Student: A tryptophan sits on a strand at this site of the target, a DUF1824 family protein. How does the 73-residue minibinder meet it?

Target sequence: MSPNLREKVHQAVEALLNDLSVDSFVLCVTRDFWDSYDENDFLDAYKEADKYYRESIIYVTEILGCNGAVIKRSENNFPSWLPVDEACFWYLDARTFVLYWEHEDKELPVVVWLYAFNPMLRSHRLFNYEIEE

Starting binder: RRRERRRRLDELLKEIFKKALKKGATDVAFKRNGLTFTIDGETYSFSADEDDLESDDDLEYYIKYPKIEKASQ

Backbone model:
Amino acid sequence: MSPNLREKVHQAVEALLNDLSVDSFVLCVTRDFWDSYDENDFLDAYKEADKYYRESIIYVTEILGCNGAVIKRSENNFPSWLPVDEACFWYLDARTFVLYWEHEDKELPVVVWLYAFNPMLRSHRLFNYEIEE
Amino acid sequence: RRRERRRRLDELLKEIFKKALKKGATDVAFKRNGLTFTIDGETYSFSADEDDLESDDDLEYYIKYPKIEKASQ
């Protein structure tokens, strides 16, 4: 699992840089929770996803050659449209890379996401979390 | 009108994504109007047109009968 994460991140970053029509990749997923309501199972998966997220910060930083900014929801510069408590941002010339994990649907796996977006394209799929309310 | 069609497309993509995850999909990648994913070594593609989602009935139809294609690459 962990040895393959570096390669997955490398492939995702290269694809996002080389093909502007691709906007996101799922880097990894945890187990699913189709029939589970046990909070301990969720907690373990959240720890697993957070580990992958923090490792991925290192790998994305290596590939891009610049440091990311880890920003928490409590900070003034955290985007209101991003439905998570923490994310890492890399501000490039034409694109912003955003890395985070989330558990949007309790039955589904916890997902570690890498997105690349142009801030001028507010109709991007990620931004629509704000309008689906 | 346009915002509602975009909302329906995003919901459709989310539903297809959920179905793919339940089937063990890996290597999921999104484009603005679609996604690709891999199940058991085979790559699949789904895409949709915002203009085909004029109503909630359209959305329900494409959730039930999605046009998922096997990538021939």

Tutor: Every structure and binding outcome here is a prediction, with no experimental measurement behind it. That tryptophan, Trp113, meets Phe17 from the binder's first helix and Phe30 from its first strand. The strand pairs with the target's backbone around Asp23 to Val26, while the helix reaches the target loop carrying Glu104, Asp105, Leu108 and Pro109. This binder is the parent sequence until a variant improves on it.

Student: How does T26K change affinity for the target?

Tutor: Probably very little. Thr26, in a binder loop, has no steady target contact, and lysine only grazes the target's Val29. The parent sequence stays.

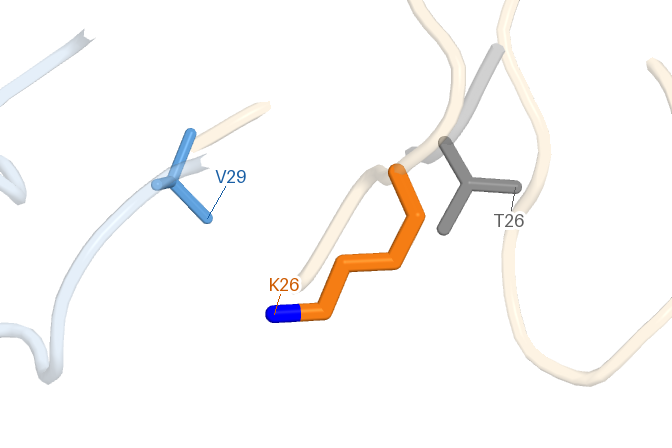
T26K beside target Val29, with the old side chain gray, the new one orange and target residues blue. These views use one predicted model apiece and draw its polar contacts as dashes; the text follows the consensus of the predictions, so the two can differ.

Student: Is the F30L variant worth pursuing for binding?

Tutor: No, it is predicted to bind worse. Leucine keeps the backbone hydrogen bonds to target Asp23 and Ser24, but rests against Leu126 instead of Trp113. Losing the contact between aromatic rings may be the cost.

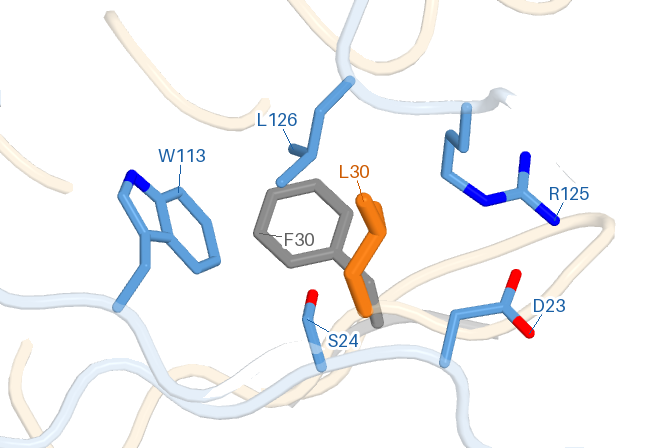
F30L with target Asp23, Ser24, Trp113 and Leu126.

Student: Is K14H likely to gain or lose affinity?

Tutor: Likely to gain, and it joins the parent sequence. This helix position trades a salt bridge with target Glu104 for a hydrogen bond, still lying against that residue. The less flexible histidine may be easier to hold in place.

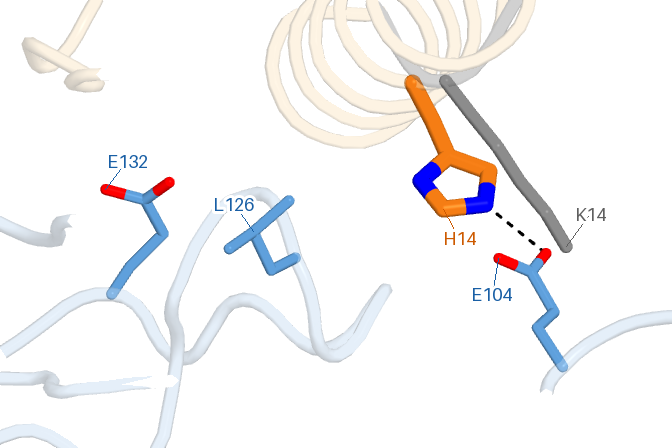
K14H with target Glu104, Leu126 and Glu132.

Student: What does F30W do to affinity?

Tutor: Probably lowers it. In the current parent sequence, Phe30 touches target Trp113, Arg125 and Leu126. Tryptophan keeps Trp113 and the backbone bonds but exchanges the other contacts for His124, suggesting that the larger ring has to sit differently.

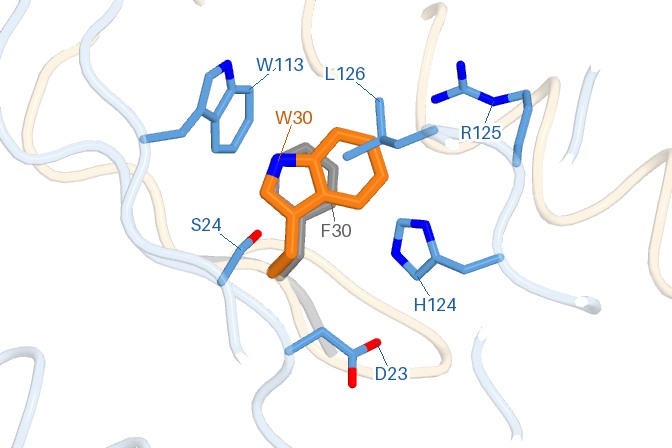
F30W among target Trp113, His124, Arg125 and Leu126.

Student: Does F30E merit pursuing?

Tutor: No, predicted binding is far worse, and the binder can no longer be placed reliably. A carboxylate is probably costly to bury beside target Trp113, where the nonpolar ring sits.

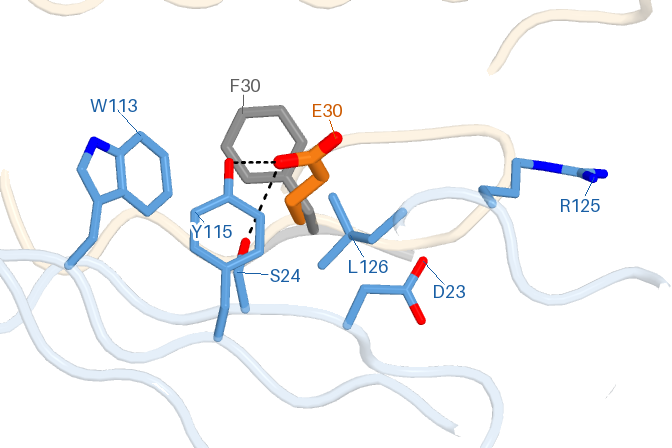
F30E with target Trp113, Tyr115, Arg125 and Leu126.

Student: Should K18D gain or lose affinity?

Tutor: It is likely to lose a great deal. In this parent sequence, the helix's Lys18 lies against target Leu108; with aspartate, no dependable bound arrangement emerges. A short acid plausibly forfeits that packing and repels the target's nearby Glu104 and Asp105.

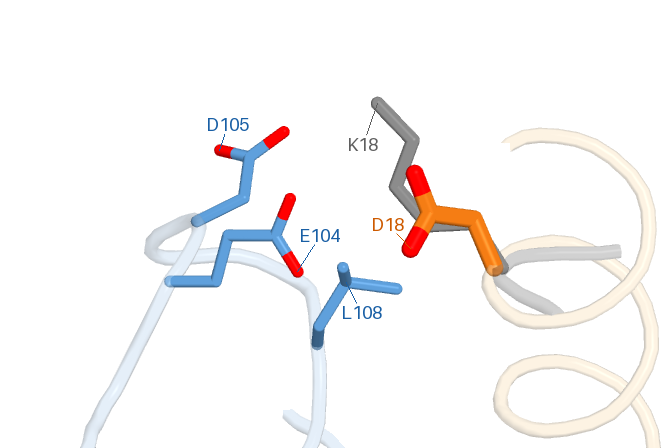
K18D near target Glu104, Asp105 and Leu108.

Student: How does D10N affect affinity?

Tutor: Probably raises it, so the change is carried forward. On the helix, Asp10 simply touches target Arg125. Asparagine keeps that contact and hydrogen-bonds to the target's Ser123 backbone and to Asn128, which it also leans on. Its amide can donate hydrogen bonds, unlike a carboxylate, which may explain the gain. Binder Lys18 also picks up a salt bridge with target Glu104.

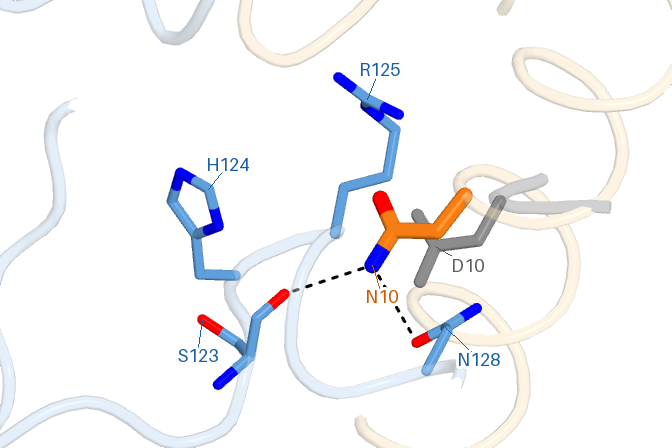
D10N with target Ser123, His124, Arg125 and Asn128.

Student: Is K18I worth taking further?

Tutor: No, it is expected to bind far worse. Isoleucine still touches target Leu108 but cannot form lysine's salt bridges with Glu104 and Asp105. Binder Asn10 and Phe17 also lose their respective contacts with target Arg125 and Val111. Nonpolar contact alone seems insufficient here.

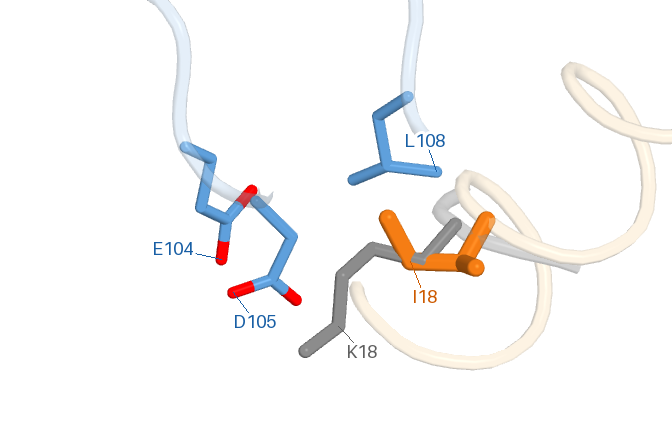
K18I beside target Glu104, Asp105 and Leu108.

Student: Would L21F gain or lose affinity?

Tutor: Likely lose, and heavily. Leu21, on the helix, rests on target Pro109, whereas the variant has no convincing docked position. The larger, rigid ring may not fit there.

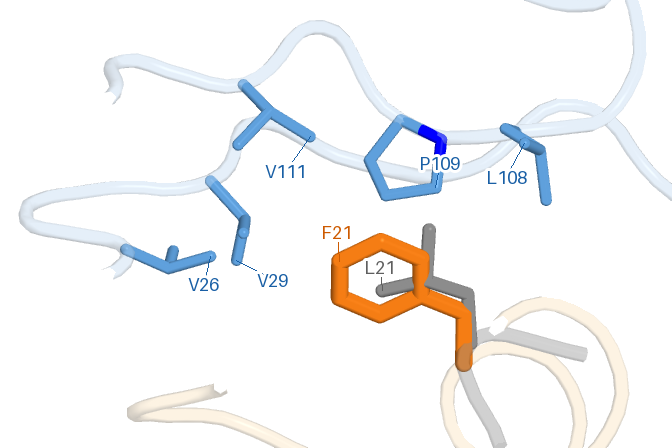
L21F among target Val26, Val29, Pro109 and Val111.

Student: How does F30I change affinity?

Tutor: Probably lowers it. Isoleucine keeps the backbone pairing and target Trp113, exchanging Arg125 for side-chain contact with Ser24 and Phe127. The helix gains contacts with target Phe127 and Leu108, but loses its Asn128 hydrogen bond, Glu104 salt bridge and Val111 contact. The branched side chain may shift the whole interface unfavorably.

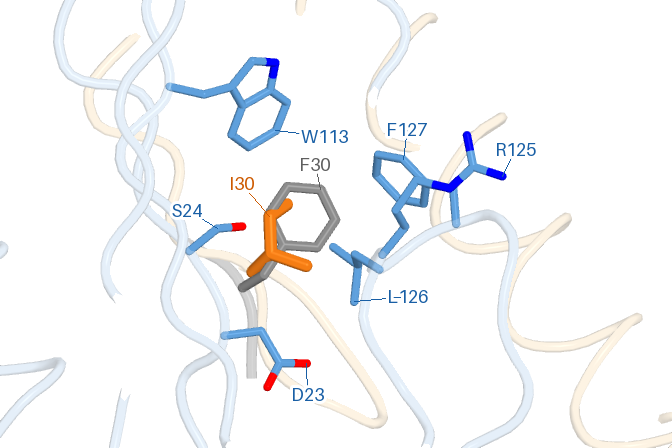
F30I with target Ser24, Trp113, Arg125 and Phe127.

Student: Is K18E one to pursue?

Tutor: No, modelled binding is much weaker, with no trustworthy complex. Lys18 pairs with target Glu104 and Asp105, so reversing its charge presumably turns attraction into repulsion.

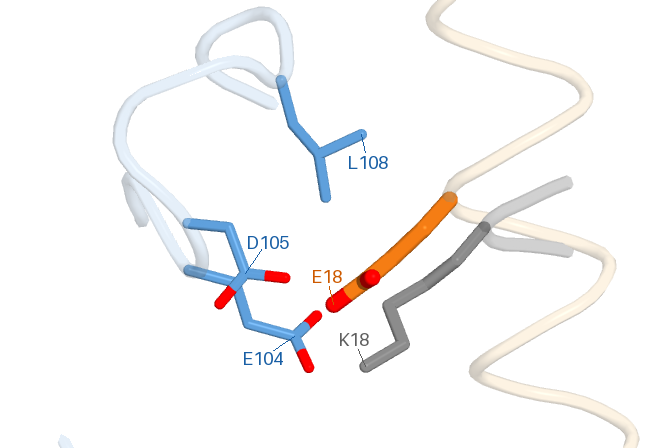
K18E laid onto the parent sequence's pose, near target Glu104, Asp105 and Leu108.

Student: Which way is affinity likely to go with F30Y?

Tutor: Likely far down. Tyrosine keeps the backbone bonds and target Trp113 but touches His124 instead of Arg125. Binder His14 shifts its packing from target Glu104 to Arg125, and the helix loses its Glu104 salt bridge and Val111 contact. The added hydroxyl may be hard to accommodate, though the contacts don't explain why it costs more than tryptophan's bulk.

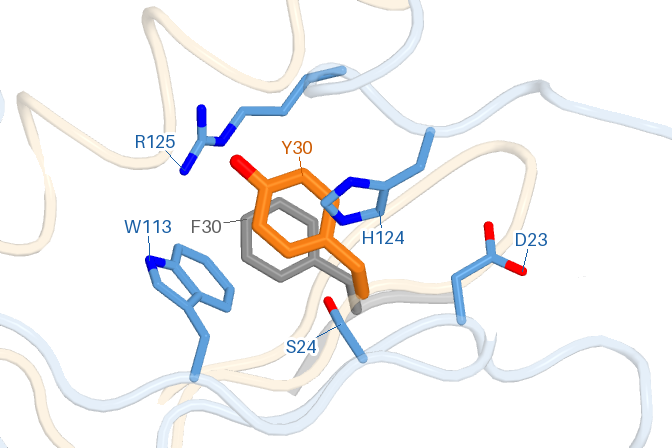
F30Y with target Trp113, His124 and Arg125.

Student: What happens to affinity with L21K?

Tutor: It probably falls sharply, and the binder's placement becomes uncertain. Leucine's contact with target Pro109 is nonpolar, and a charged group probably suits that patch poorly.

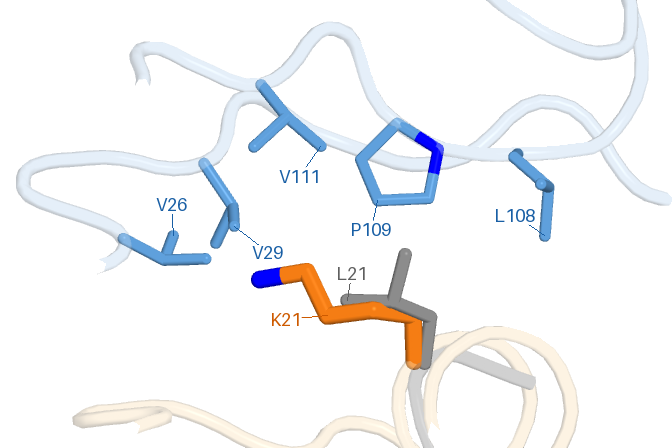
L21K laid onto the parent sequence's pose, with target Val29, Leu108, Pro109 and Val111.

Student: Is the variant combining E11M, F17I and A29R worth pursuing?

Tutor: No, it is predicted to bind far worse, with no reliable bound structure. In the parent sequence, Glu11 on the helix just brushes target Asn128, Phe17 nestles against Val26, Val111 and Trp113, and the binder strand's Ala29 touches target Phe25. Losing the Phe17 ring is a plausible cause, but none of these changes is tested alone.

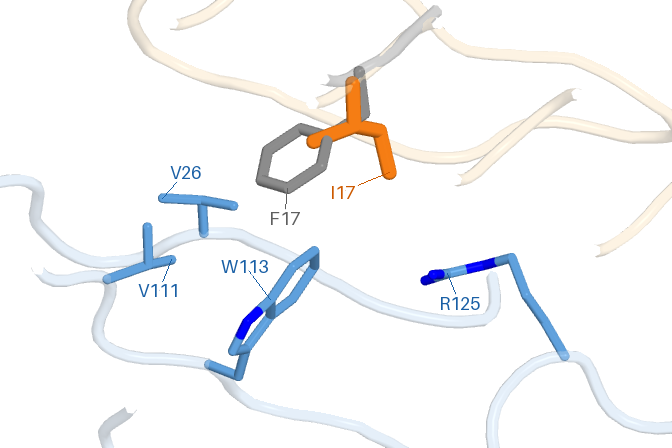
F17I laid onto the parent sequence's pose, among target Val26, Val111 and Trp113.

Student: Does K22V stand to gain or lose affinity?

Tutor: It is likely to lose a lot. Both lysine and valine touch target Trp34 from the helix, so the contacts don't explain the drop. Valine's low helix propensity is one possibility.

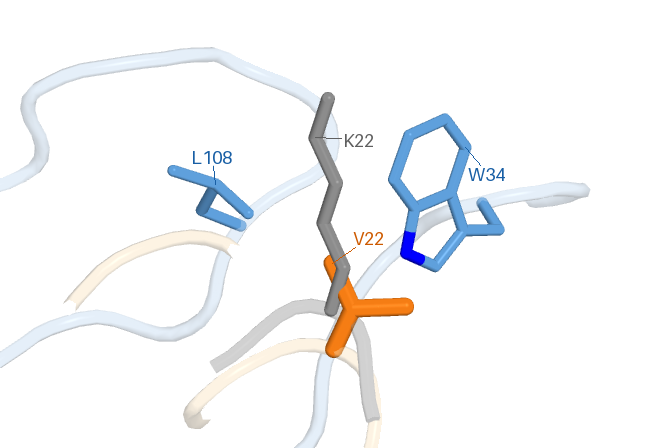
K22V beside target Trp34 and Leu108.

Student: How do R1N, A29V and R32T together change affinity?

Tutor: They probably raise it, and all three enter the parent sequence. Binder position 1 has no lasting target contact either way. Valine, like alanine, touches target Phe25, and generally favors strands. In the binder's following loop, Thr32 keeps arginine's backbone pairing with target Ser21 and adds a side-chain hydrogen bond to that backbone. Either of the latter changes could help, but the credit cannot be divided.

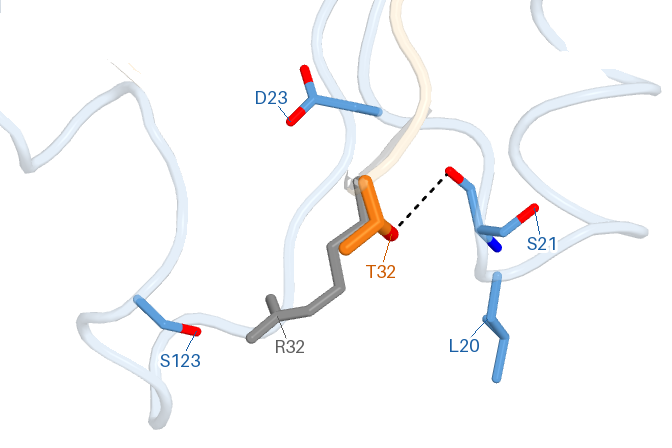
R32T with target Leu20, Ser21, Asp23 and Ser123.

Student: Is K18N worth pursuing for binding?

Tutor: No, computed binding is far worse. Lysine forms a salt bridge with target Glu104 and lies along Leu108, while asparagine hardly reaches either. As with the other changes here, the missing length and positive charge are the likely reasons.

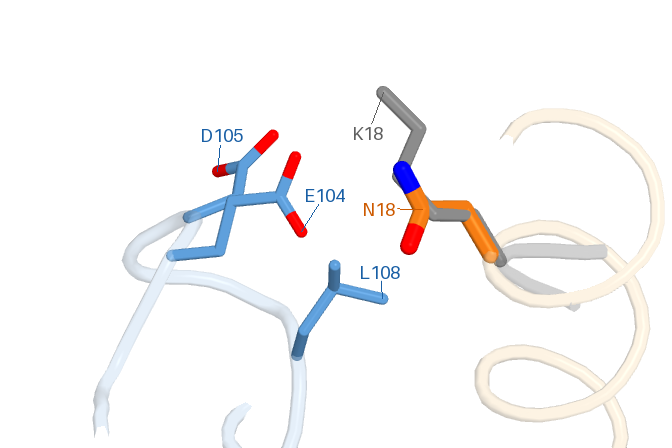
K18N near target Glu104, Asp105 and Leu108.

Student: Which design comes out best?

Tutor: The one carrying R1N, D10N, K14H, A29V and R32T. It is predicted to bind far better than the starting binder, with a confidently modelled interface.

Final binder: NRRERRRRLNELLHEIFKKALKKGATDVVFKTNGLTFTIDGETYSFSADEDDLESDDDLEYYIKYPKIEKASQ

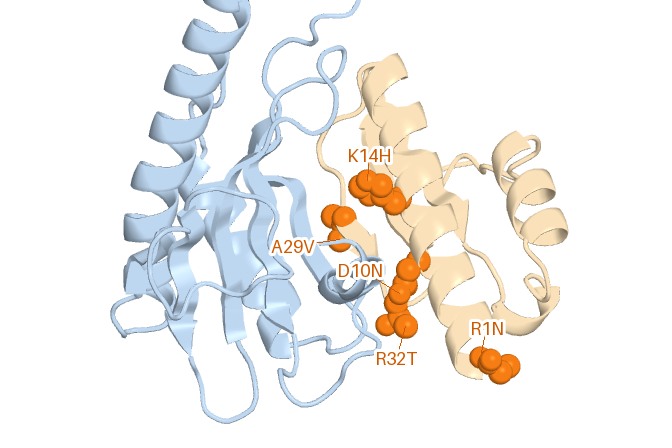
The final complex, with the target pale blue, the binder pale orange and side chains that differ from the start as orange spheres.

Student: So what does this target want from a binder?

Tutor: The predictions favor a paired strand with a helix alongside. Binder Val28, Phe30 and Thr32 bond to the target's backbone between Ser21 and Val26, with a small nonpolar residue at binder position 29 against target Phe25. At position 30 they favor phenylalanine beside target Trp113 over leucine, isoleucine or tryptophan, and especially over tyrosine or glutamate. The helix extends this nonpolar core with Phe17, whose role is never isolated, and Leu21, where phenylalanine and lysine are best avoided.

Around that core, they favor hydrogen-bond donors: binder Asn10 for target Ser123 and Asn128, and binder His14 for target Glu104. Position 18 calls for lysine's length and positive charge beside the target's acidic loop, so avoid acids and shorter neutral residues there. At position 22, against target Trp34, the predictions favor keeping lysine and avoiding valine.